# Reviewing a Two-Helix Binder Against a Phage DUF7448 Protein

The target is a DUF7448 domain-containing protein from an unclassified member of the Caudoviricetes, the tailed phages. Every structure and every binding outcome described here is computed; none is measured.

Target sequence: MSEQGEYVYEQLIGKTFDKVYQNGDVIYFEQDGEVVYKLAHDQSCCEHVYIESVVGDLNDLTGQPLYIAEVVYQDASEEADSDGYVPDSATWSFFKFATIKGYVDVRFHGSSNGYYSETAELFEKGSWGFNYV

The site combines strands and loops. It is rich in aromatic side chains (Y7, Y73, Y115, Y116, W128) and in acidic ones (D42, D75, E118, E121). The binder is a 94-residue minibinder that lays two helices across this surface. In the starting model, binder helix 1 runs past target residues Y7, D42, Y116, E121 and W128, while binder helix 2 covers Y73, D75 and the G114–Y116 loop.

Starting binder sequence: NFLANPNLSKEEIQRIMMAIAQMIKALIKMLHDEDVDPDLRKRLNKYRKKMQMLEATEEDADELVRVLRQLIAQVPDSPKIVQLIQQIIALVQQ

Each trial below is compared with the parent sequence, meaning the best design so far.

## Trial 1: N45M

With N45M, the binder is predicted to bind the target much less tightly, so the parent sequence stays as it is. N45 sits on binder helix 2, where it hydrogen-bonds to the backbone of target residues G114 and Y116 and rests against the loop from G114 to Y116. With methionine, the model settles on no reliable placement. A likely reason is polarity: methionine's side chain cannot replace the amide's hydrogen bonds to that loop.

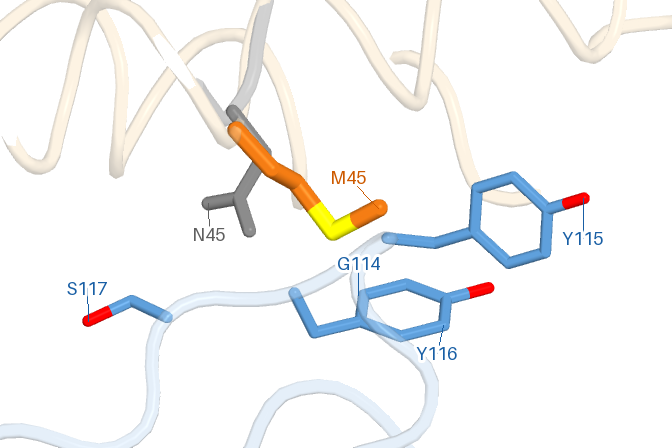
N45M on binder helix 2, laid onto the earlier pose, with the old side chain in gray, the new one in orange and target residues G114, Y115, Y116 and S117 in blue. Dashes in these pictures mark polar contacts in a single prediction; only those that persist from model to model count as bonds in the text.

## Trial 2: Q52R

In this model, Q52R appears to leave the binder far worse at binding the target, and the parent sequence is kept. Q52, on binder helix 2, lies against target residues Y73 and T119 and hydrogen-bonds to T119 and E121. The arginine variant has no dependable pose, even though its positive charge might seem suited to E121. Size may be the problem, since arginine is longer than the glutamine it replaces.

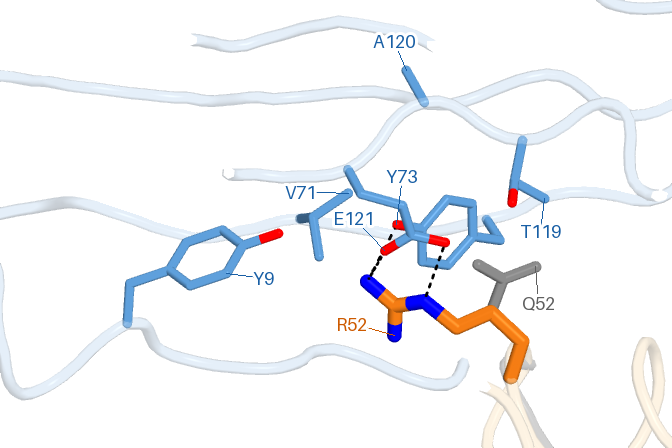
Q52R on binder helix 2, near target residues Y9, V71, Y73, T119, A120 and E121.

## Trial 3: A26Y

With A26Y in place, predicted binding rises, and the edit is carried forward. Position 26 is on binder helix 1, facing target residue W128. Alanine already touches that tryptophan, and tyrosine touches the same residue. The partner is unchanged, so the gain plausibly comes from a larger, aromatic side chain offering W128 more surface.

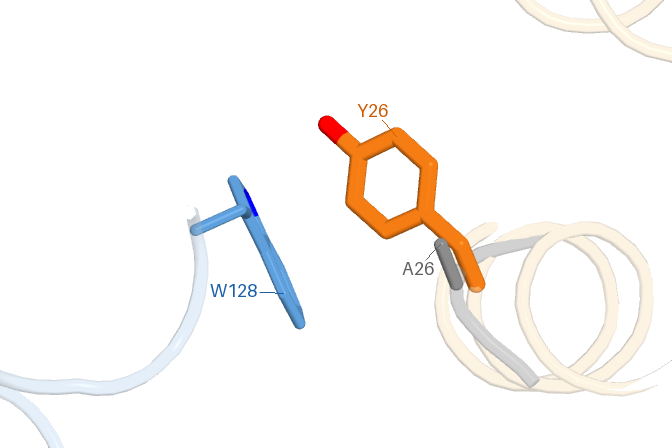
A26Y on binder helix 1, facing target residue W128.

## Trial 4: E11A and Q22E

Binding by the E11A and Q22E variant is predicted to surpass that of the parent sequence, and both edits are carried forward. Both positions are on binder helix 1. E11 rests on target residue M1, and Q22 makes only slight contact with target E121; after the edits, neither position holds a lasting contact. Instead, the binder's R15 now lies against target Y7 and forms a salt bridge with target E10. The edits arrive together, so neither can be credited alone, and the contacts do not show whether R15's new role matters.

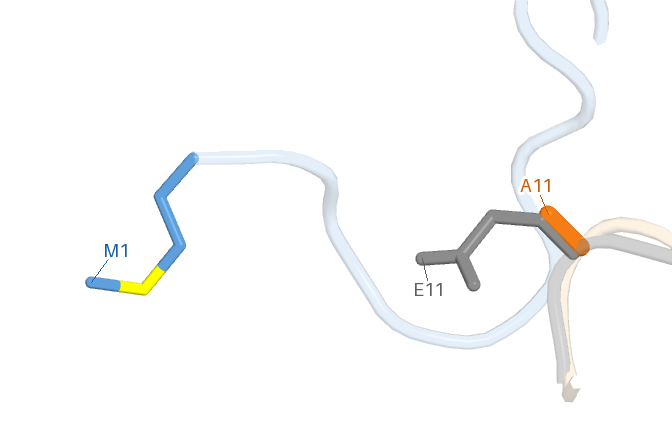
E11A on binder helix 1, near target residue M1.

## Trial 5: K25L and K49F

With K25L and K49F, the binder is predicted to bind the target much less tightly, and the parent sequence stands. K25, on binder helix 1, pairs with target E121 and touches S117. K49, on binder helix 2, pairs with target D75 and E118 and hydrogen-bonds to S89, T91 and the backbone of A90. The variant has no trustworthy pose. Both edits remove a positive charge that faces acidic target residues, which probably hurts, though the shares of the two cannot be separated.

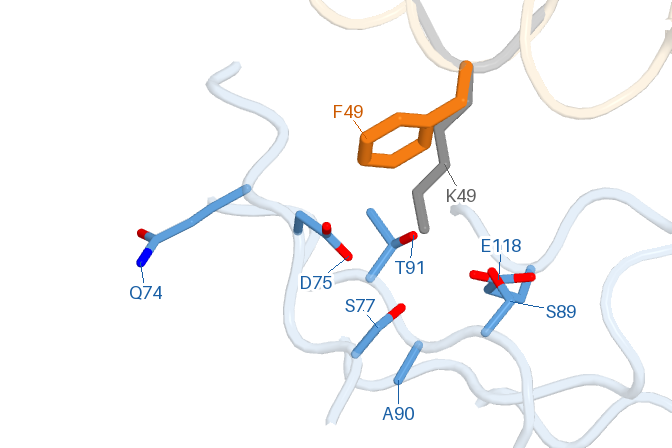
K49F on binder helix 2, laid onto the earlier pose, near target residues Q74, D75, S77, S89, A90, T91 and E118.

## Trial 6: K29S and L54P

In this model, K29S and L54P together appear to leave the binder far worse at binding the target; neither is kept. K29, on binder helix 1, forms a salt bridge with target D42, hydrogen-bonds to the backbone of Q43 and touches S44. L54, in the loop after binder helix 2, rests on target Y7. The model cannot place the variant with confidence. Serine is short and uncharged, so losing the pairing with D42 is one plausible cause, but L54P may contribute as much or more.

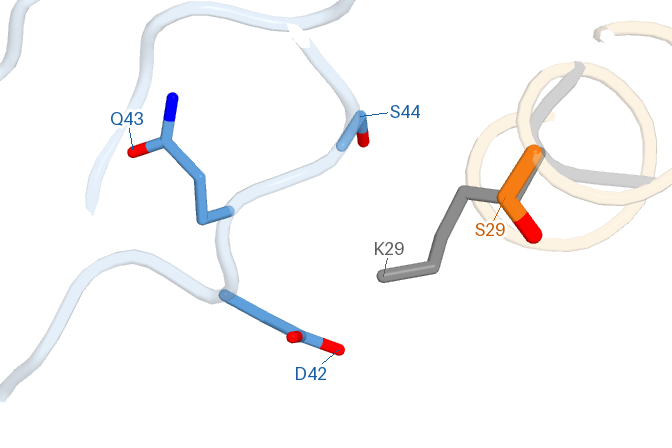
K29S on binder helix 1, laid onto the earlier pose, near target residues D42, Q43 and S44.

## Trial 7: R15A

With R15A in place, predicted binding stays about level, and the parent sequence is unchanged. R15, on binder helix 1, lies against target Y7 and pairs with target E10. Alanine gives up the salt bridge and keeps only a faint touch on Y7. The level result suggests that this charged contact, at the edge of the interface, adds little overall.

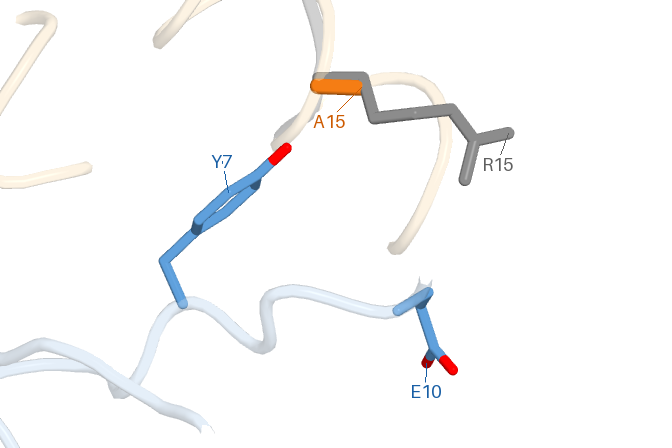
R15A on binder helix 1, near target residues Y7 and E10.

## Trial 8: I28V and Q52V

Binding by the I28V and Q52V variant is predicted to resemble that of the parent sequence, which is retained. On binder helix 1, I28 packs against target Y116, while V28 only grazes Y115, Y116 and S117. On binder helix 2, V52 keeps the contact with target Y73 but loses T119 and the hydrogen bonds to T119 and E121. Elsewhere, the binder's H32 gains contact with Y116 and its K42 pairs with target D88, while R15 loses E10 and N45 loses Y115 and Y116. These gains and losses may offset one another, and the pair hides any opposing effects of the two edits.

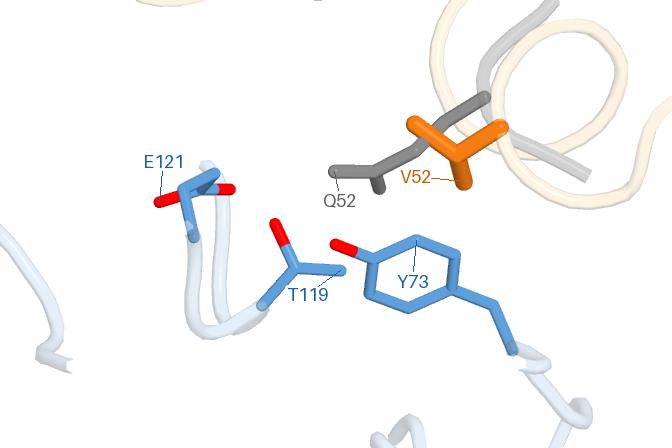
Q52V on binder helix 2, near target residues Y73, T119 and E121.

## Trial 9: Q14K and K49T

With Q14K and K49T, the binder is predicted to bind the target less tightly, and the parent sequence remains. On binder helix 1, Q14 gives up its packing on target Y7, and K14 hydrogen-bonds to the backbone of E6. On binder helix 2, T49 holds none of K49's contacts with D75, E118, S89, A90 or T91. The binder's K25 picks up a salt bridge with target D42, but R15 loses Y7 and E10, and N45 loses G114. Threonine is shorter and uncharged, so the missing lysine is a reasonable suspect, though Q14K is not ruled out.

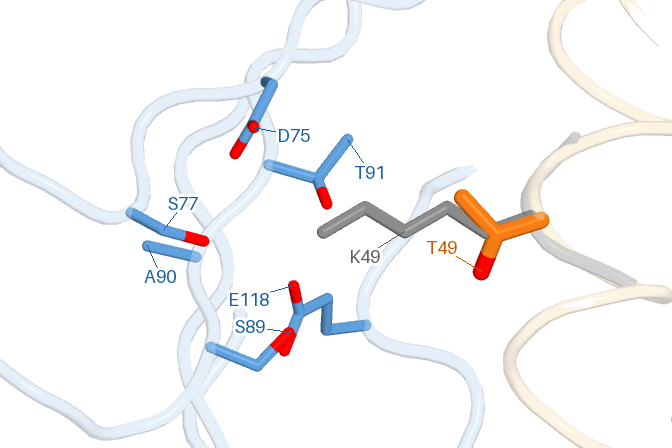
K49T on binder helix 2, near target residues D75, S77, S89, A90, T91 and E118.

## Trial 10: P38D

In this model, P38D appears to leave the binder about as good at binding the target as before, and the edit is not carried forward. P38 begins the binder helix 2 side of the interface with a slight touch on target Y115; D38 packs there more firmly. Meanwhile, the binder's R15 loses Y7 and E10, and N45 loses G114. The firmer local contact brings no predicted net benefit.

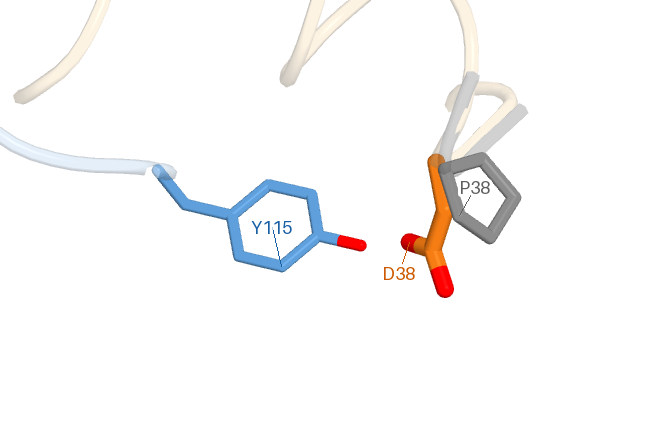
P38D on binder helix 2, near target residue Y115.

## Trial 11: Y26W

With Y26W in place, predicted binding stays about level, so the parent sequence keeps its tyrosine. Both side chains pack on target W128 from binder helix 1. Both are large and aromatic, which probably explains why one substitutes for the other.

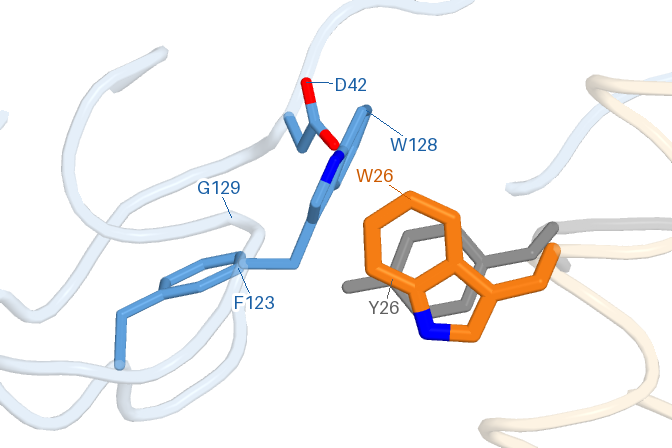
Y26W on binder helix 1, near target residues D42, F123, W128 and G129.

## Trial 12: Y26L and K49E

Binding by the Y26L and K49E variant is predicted to trail that of the parent sequence by a wide margin, and neither edit is kept. The binder moves to a different pose. There, L26 no longer meets W128 and only brushes target I13, while E49 has no lasting target contact. K49E reverses the charge that faced D75 and E118, so repulsion is a likely contributor, but the loss of the aromatic ring at position 26 may also count.

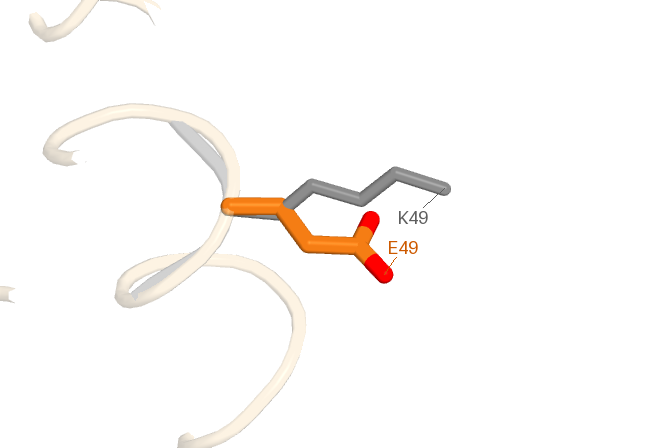
K49E on binder helix 2, with the old binder laid onto the new pose and no target residue close enough to be drawn.

## Trial 13: Q52W

With Q52W, the binder is predicted to bind the target much less tightly, and the parent sequence holds. Glutamine's contacts with target Y73, T119 and E121 give way to a variant with no reliable pose. Tryptophan is much bulkier than glutamine and may simply not fit this part of the surface, despite the nearby tyrosine.

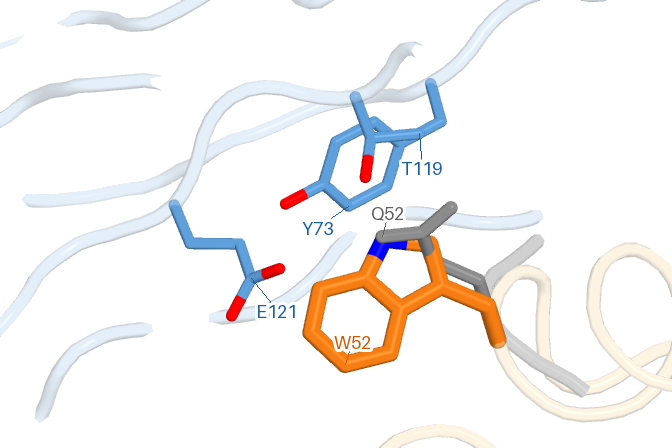
Q52W on binder helix 2, near target residues Y73, T119 and E121.

## Trial 14: R41L

In this model, R41L appears to leave the binder no better or worse at binding the target, within a small margin, and the parent sequence is retained. R41, on binder helix 2, packs on target Y115, and so does L41. The binder's K25 gains contact with E121, while H32 loses C45 and Q52 loses its hydrogen bond to E121. Packing on Y115 evidently does not need a charge in this model.

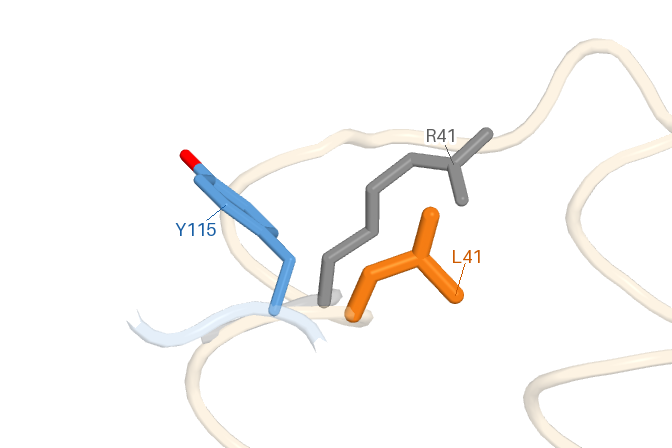
R41L on binder helix 2, near target residue Y115.

## Trial 15: M53A

With M53A in place, predicted binding falls sharply, and the edit is dropped. M53, on binder helix 2, packs against target Y73, Q74 and D75. A53 has no lasting contact, and the whole binder shifts to another pose. Alanine is much smaller, so the loss of nonpolar bulk against this strand is the likely cause.

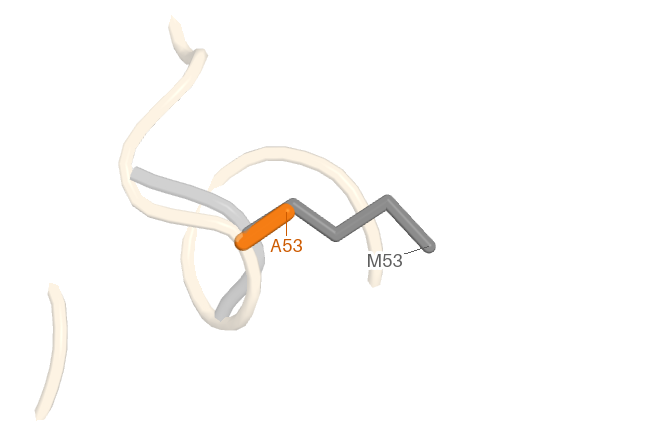
M53A on binder helix 2, with the old binder laid onto the new pose and no target residue close enough to be drawn.

## Trial 16: I28Q

Binding by the I28Q variant is predicted to surpass that of the parent sequence, and the edit is carried forward. On binder helix 1, I28 packs on target Y116. Q28 touches both Y115 and Y116 and adds hydrogen bonds to the backbone of Y115 and S117. The binder's H32 also gains contact with Y116, while R15 loses E10 and N45 loses Y115 and Y116. The likely advantage is polarity: glutamine can bond to the exposed loop backbone, and isoleucine's side chain cannot.

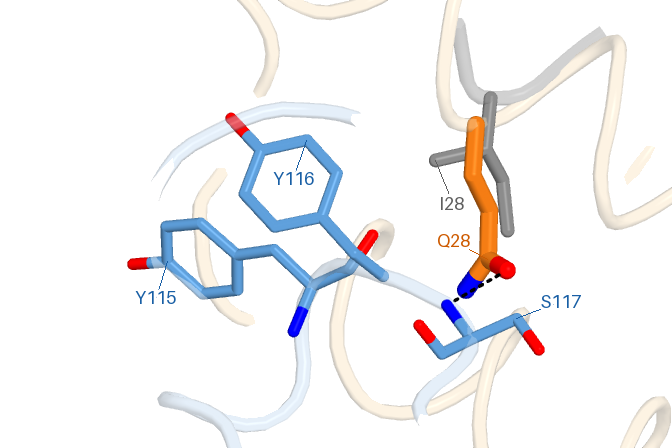
I28Q on binder helix 1, near target residues Y115, Y116 and S117.

## The best design

The best design carries E11A, Q22E, A26Y and I28Q, and is predicted to bind far more tightly than the starting sequence.

Final binder sequence: NFLANPNLSKAEIQRIMMAIAEMIKYLQKMLHDEDVDPDLRKRLNKYRKKMQMLEATEEDADELVRVLRQLIAQVPDSPKIVQLIQQIIALVQQ

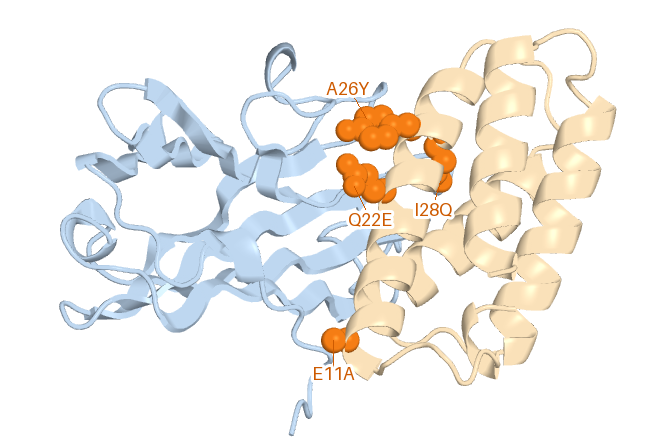
The whole final complex, with the target in pale blue, the binder in pale orange and the side chains that differ from the start as orange spheres.

## What this target wants from a binder

The predictions favor a large aromatic side chain at binder position 26, against target W128; tyrosine and tryptophan serve about equally. At position 28 they favor glutamine, which can reach the backbone of the Y115–S117 loop. At position 45, asparagine does a similar job beside G114, and methionine is best avoided.

Position 53 needs the bulk of methionine against Y73 and D75. Position 52 suits glutamine, and arginine and tryptophan both look too large; valine holds level, though only tested alongside I28V.

Lysine at position 49 suits the acidic pair D75 and E118. Every variant that replaces it is predicted to do worse, but always with a second edit present. Lysines 25 and 29, facing E121 and D42, merit the same caution, on thinner evidence. Positions 15, 38 and 41 tolerate change, so they offer room for other needs. The benefit of E11A and Q22E belongs to the pair until each is tested alone.